A nanobody against glutaredoxin from Paeniglutamicibacter gangotriensis

The binder, a nanobody (VHH), covers a surface of this glutaredoxin made of strand and loop, bordered by helices. Aromatic and aliphatic side chains lie there among charged ones. All structures and outcomes below are a model's predictions and have not been verified by experiment.

Target sequence: MQSPKEITLLVRPGCHLCSAAKKTVDEVTNRLGLTWESVDIDHDPGLLAQHSDEVPVLLVDGKVRDFWVIDPERLETLLTS

Starting design: QVQLQESGGGLVEAGGSLRLSCLGSGLESIIDHLGWFRQAPGKEREFVASIYLDSGFTNYADSVKGRFTISRDNAKNTVYLQMSSLKPEDTAVYYCAGLDDDENMVWGQGTQVTVSS

This is the structural model for those sequences.
Amino acid sequence: MQSPKEITLLVRPGCHLCSAAKKTVDEVTNRLGLTWESVDIDHDPGLLAQHSDEVPVLLVDGKVRDFWVIDPERLETLLTS
Amino acid sequence: QVQLQESGGGLVEAGGSLRLSCLGSGLESIIDHLGWFRQAPGKEREFVASIYLDSGFTNYADSVKGRFTISRDNAKNTVYLQMSSLKPEDTAVYYCAGLDDDENMVWGQGTQVTVSS
């Protein structure tokens, strides 16, 4: 791994699973020295049309890799492989 | 294409048990994380439980922890929801769901669970 992965969590207001997912992503990325961003899809019509029913959605390098509840060990494996 | 079909719903007395099944087809095209949601009349659909098919790791909503168990049988392309200690509040249509590899949500048609007091 020579460059940082792009790590994005798609979220919506009122999404009760989203705060736990943010906490997991933040804890794992901090341990690995990686940065990440959250994106509120309510402000992006394309993302909202595609992902509104499935948040939170984890994207790594633009690809959906997990959603709803994110397991920290699986995420660490994903980010270090 | 991915298709999901629920079965096993019915009428049960409070304190009783039911086992729901979610039969999948085309699962080679699904992202590895399947789940159960439920929707009571007049309420938003809510997360119940989820499972990763490859590892078997599970997650549960707080309202069902200790009472519901999600499991899978990969040879049969089936995910199960074992529900125990059922309460009238568990009355809902239960849906199996996942994402296909085009990142579209796939839902089953739903199976009704009714818990009488």

Numbering is sequential along each chain rather than by an antibody scheme. Residues belong to the binder unless marked as the target's. Each design is made from, and compared with, the best design so far.

The first design combines S55D and F57G in CDR2 and is predicted to improve binding greatly. S55 has no lasting contact with the target, whereas D55 forms a salt bridge with target R74. Glycine at 57 gives up the phenylalanine's packing against target D71. The new charge pair is a plausible source of the gain, though the substitutions are not tested separately. Both are carried forward.

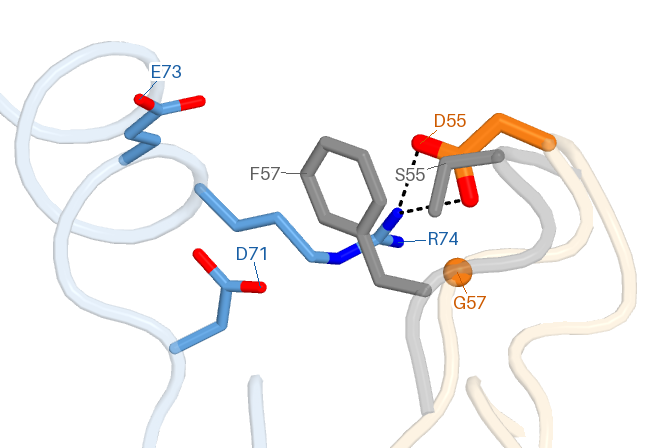
S55D and F57G near target D71, E73 and R74, with old side chains in gray, new ones in orange and target residues in blue. Throughout, dashed lines are the polar contacts of just the one model drawn; the discussion ignores those that don't recur across predictions.

D32N in CDR1 with Y52N in CDR2 comes out far behind in the prediction. N32 trades a salt bridge with target R74 and a like-charge approach to target D66 for hydrogen bonds. Y52 hydrogen-bonds to target D66 and rests against target D66, D71 and R74, while the shorter N52 only grazes the arginine. D55 also loses its salt bridge, so the weakened hold around that arginine may explain the drop.

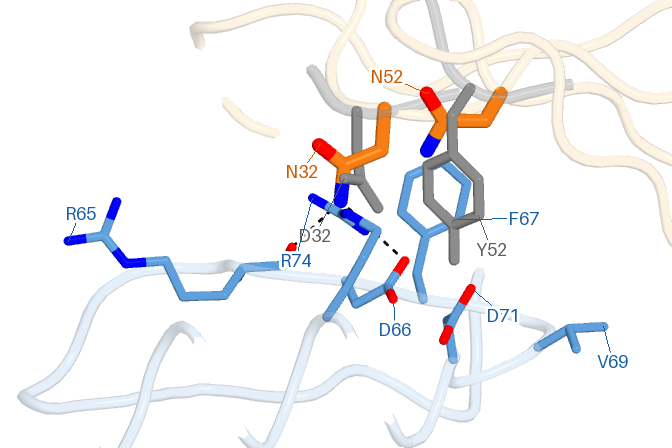
D32N and Y52N beside target R65, D66, F67 and R74.

On its own, E103L in CDR3 is predicted to weaken binding. Leucine still lies against target V64, but it cannot make the glutamate's hydrogen bond to that residue's backbone, and a main-chain bond to target Q50 disappears too. Hydrophobic contact alone seems a poor replacement here.

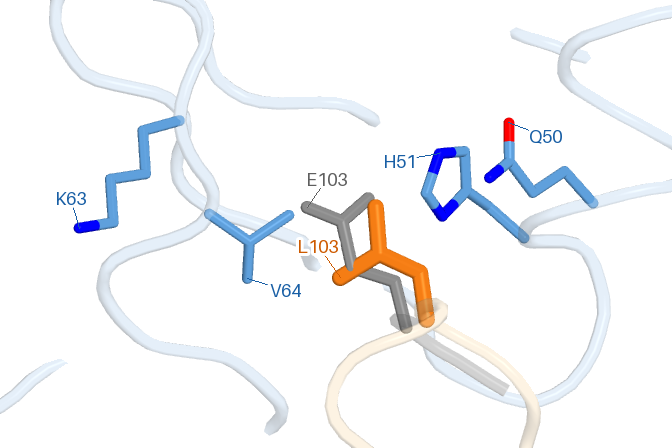
E103L with target Q50, H51, K63 and V64.

The CDR3 pair A97K and L99E is predicted to impair binding severely. K97 keeps the alanine's contact with target W68 and adds a hydrogen bond to the backbone of target D53. E99 stays on target F67 but shifts from target E54 to V64. Both put charge against aromatic rings, where shedding water probably costs more than the new bond returns.

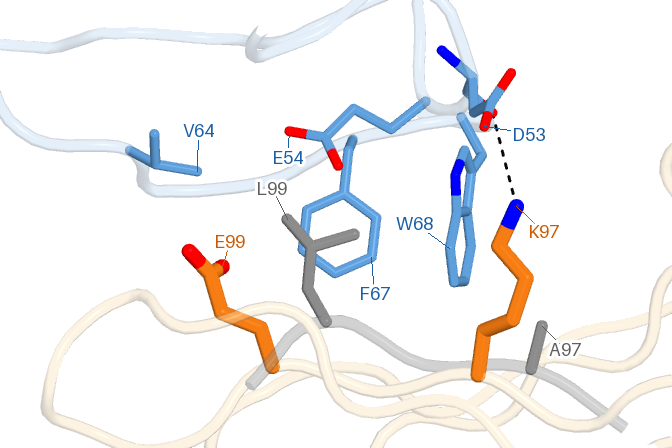
A97K and L99E among target D53, E54, V64, F67 and W68.

With D55Q in CDR2 and E103H in CDR3, the design falls far behind in the prediction. Neutral Q55 hardly reaches target R74, and the salt bridge is gone. H103, like the leucine before it, touches target V64 without the glutamate's hydrogen bonds. Either loss could contribute.

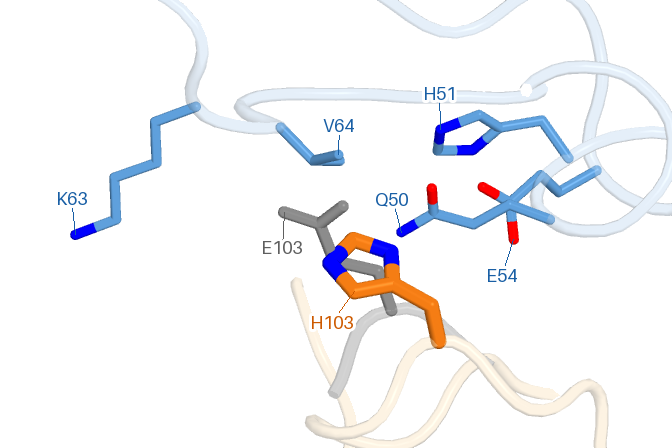
E103H near target Q50, H51 and V64.

G35D in CDR1 together with L99F in CDR3 is predicted to weaken binding sharply. G35 only brushes target W68, while D35 presses a carboxylate against it. F99 keeps the leucine's contacts with target E54 and F67 and also reaches that tryptophan, from which H33 loses contact. Crowding or a buried charge may outweigh the extra packing.

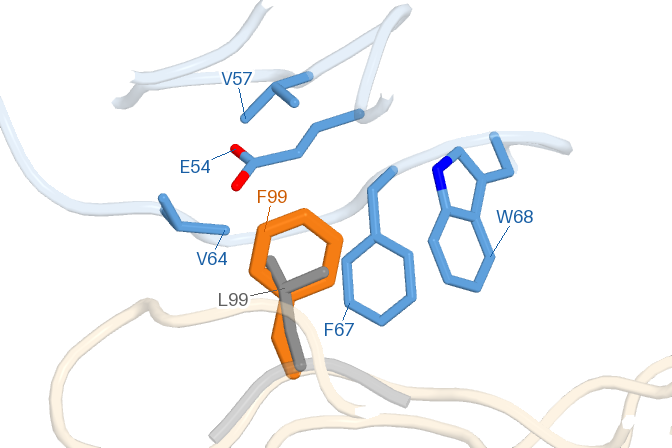
L99F beside target E54, F67 and W68.

Pairing G35Q in CDR1 with D54L in CDR2 leaves the design far behind in the prediction. Q35 lies against target F67 and W68 and hydrogen-bonds to the backbone of target F67 and V69, but the whole binder shifts. L54 loses the aspartate's salt bridge with target R74 and gains nothing steady in return. The shift suggests there is little room for a side chain at 35, although the lost charge pair could matter as much.

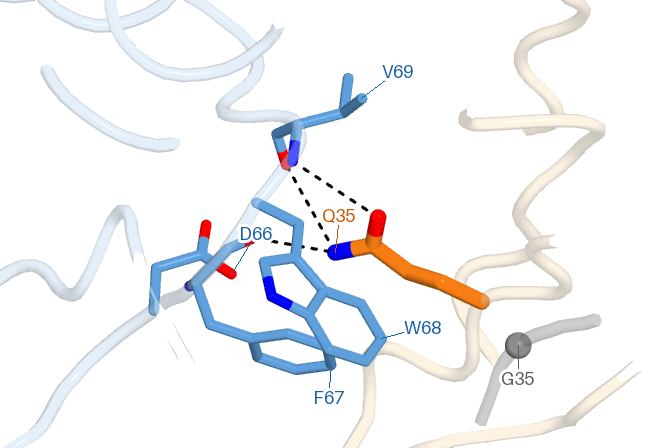
G35Q with target D66, F67, W68 and V69.

The single CDR1 substitution H33K is predicted to strengthen binding. Lysine preserves the histidine's packing on target F67 and W68 and its hydrogen bond to the backbone of target F67. It adds a bond to the backbone of target V69 and a salt bridge with target D66. Its chain apparently suits the rings while its charged tip finds oxygen partners. K33 joins the best design so far.

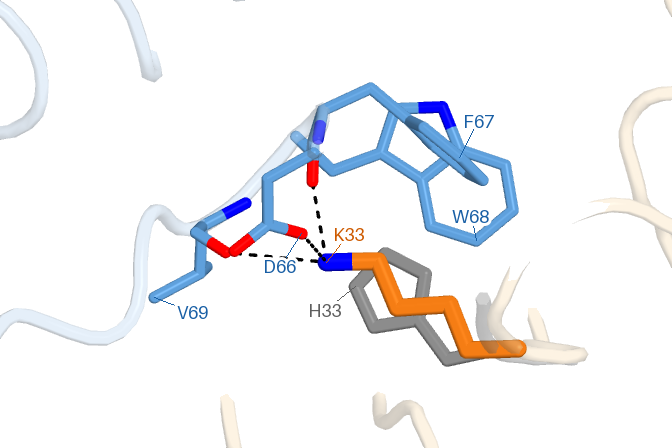
H33K against target D66, F67, W68 and V69.

Y52H, alone in CDR2, is predicted to impair binding. Histidine hydrogen-bonds to target R74 and lies against it, but gives up the tyrosine's contacts with target D66 and D71. The larger ring and its hydroxyl seem necessary to span this patch.

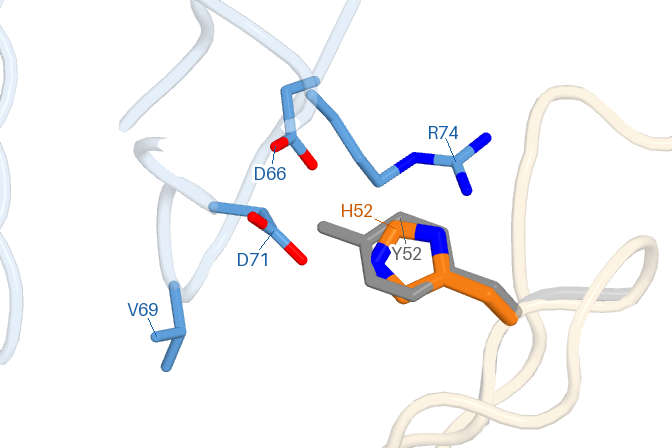
Y52H among target D66, V69, D71 and R74.

A design carrying D32G in CDR1 and L99I in CDR3 comes out ahead in the prediction. Glycine removes a carboxylate that sits close to target D66, at the price of a salt bridge with target R74 and contact with target F67. I99 still packs against target E54 and F67, though no longer W68, and I31 gains contact with target V64. Relief of charge repulsion or a better fit at 99 could be responsible. Both substitutions are kept.

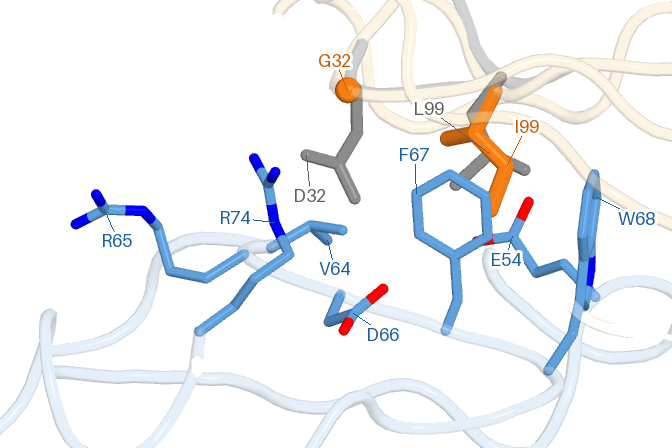
D32G and L99I near target E54, V64, D66, F67, W68 and R74.

Predicted binding weakens with L34N in CDR1 and D54S in CDR2. S54 replaces the salt bridge to target R74 with a hydrogen bond, which is probably weaker. Residue 34 scarcely meets target W68 in either form, so any effect there may come through the nanobody's own packing.

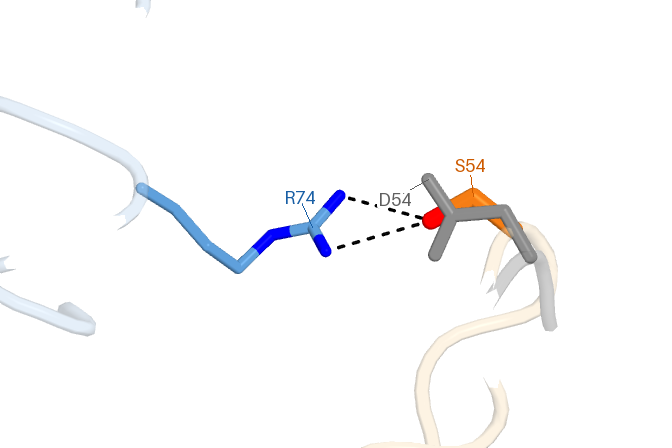
D54S beside target R74.

G35P in CDR1 with E103S in CDR3 comes out far behind, and the prediction settles on no reliable binding arrangement. Beforehand, G35 skims target W68 and E103 contacts target Q50, H51 and V64. Proline may distort the backbone and serine may be too short, but there are no trustworthy new contacts to check this against.

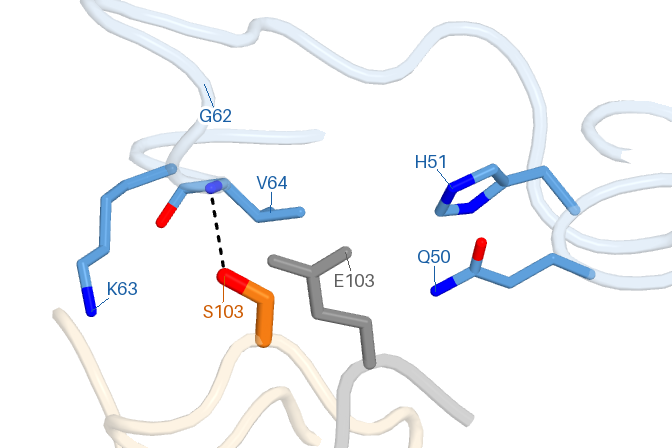
E103S with target Q50, H51 and V64.

The neighboring CDR1 substitutions K33R and L34D are predicted to impair binding heavily. R33 makes the same contacts as lysine, including the salt bridge with target D66, and D34 is as marginal to target W68 as leucine is. These contacts do not explain the result. Position 34 usually points into a nanobody's core, where a charge could be disruptive. Elsewhere, E103 and N104 lose their hydrogen bonds to target Q50.

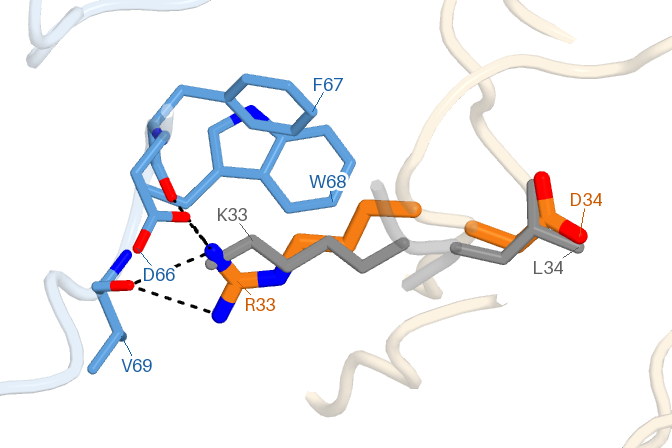
K33R and L34D near target D66, F67, W68 and V69.

Y52R in CDR2 plus M105G in CDR3 trails the best design so far in the prediction. R52 forms a salt bridge with target D66, but brings positive charge close to target R74 and leaves target D71. G105 loses the methionine's packing on target D53, E54 and W68 and its main-chain bond to target E54. Repulsion and lost packing are both plausible causes.

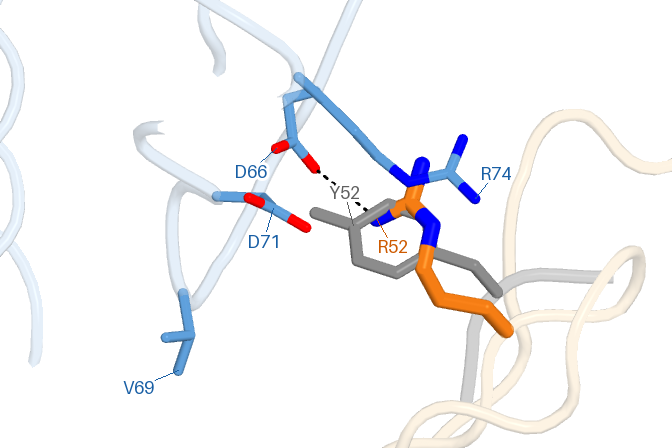
Y52R among target D66, V69, D71 and R74.

Combining D54E in CDR2 with A97R in CDR3 is predicted to weaken binding greatly. E54 retains the salt bridge with target R74. Like the earlier lysine, R97 touches target W68 and bonds to the backbone of target D53, while S50 and W107 lose their respective contacts with those residues. A long, charged side chain at 97 is the likelier problem, though it is not isolated.

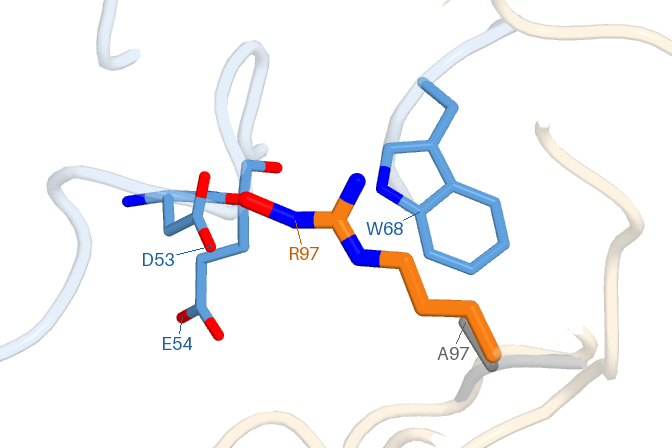
A97R beside target D53, E54 and W68.

Y52E in CDR2 with I99V in CDR3 comes out behind in the prediction. E52 mirrors the arginine tried there, pairing with target R74 but approaching the like charge of target D66. V99 keeps the isoleucine's partners, target E54 and F67. With opposite charges flanking position 52, either sign probably meets some repulsion.

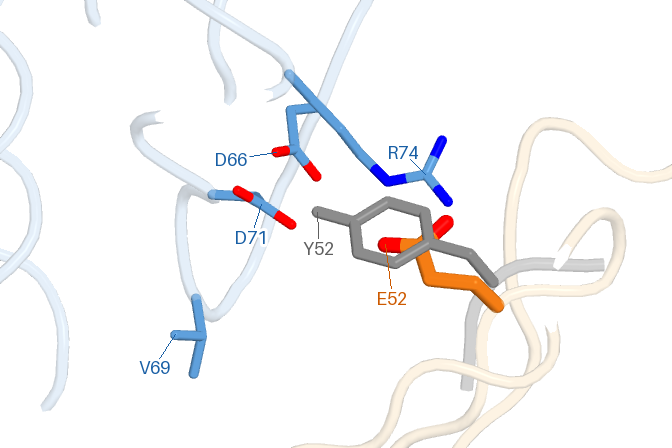
Y52E among target D66, V69, D71 and R74.

The best design overall carries D32G, H33K, S55D, F57G and L99I. It comes out far ahead of the starting design in the prediction, with a confidently modelled interface.

Final design: QVQLQESGGGLVEAGGSLRLSCLGSGLESIIGKLGWFRQAPGKEREFVASIYLDDGGTNYADSVKGRFTISRDNAKNTVYLQMSSLKPEDTAVYYCAGIDDDENMVWGQGTQVTVSS

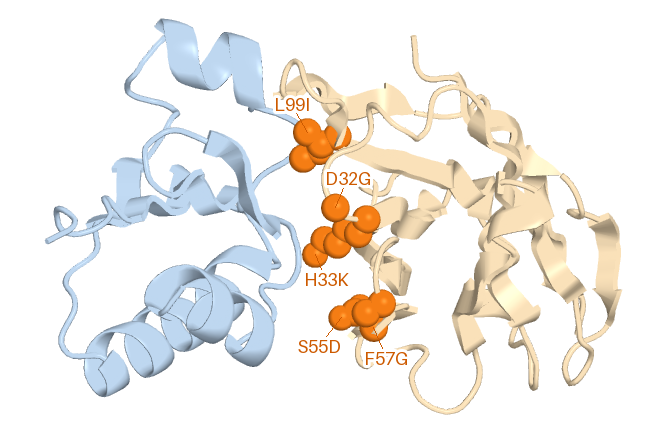
The final complex, with the target in pale blue, the binder in pale orange and side chains that differ from the start as orange spheres.

Against this target, the predictions favor covering target F67 and W68 with uncharged side chains such as I31, F37, F47, I99 and M105, while keeping the small G35 and A97. They favor lysine at 33 to reach target D66 and the nearby backbone, aspartates at 54 and 55 facing target R74, and tyrosine at 52 spanning target D66, D71 and R74. Glutamate is preferred at 103, beside target Q50, H51 and V64.

The predictions disfavor charge at 52, bulk or charge at 35 and 97, polar replacements for L34, and possibly an acid at 32 next to target D66. These warnings rest on paired substitutions, so they are less certain than the preferences for K33, Y52 and E103, each of which is supported by a single substitution.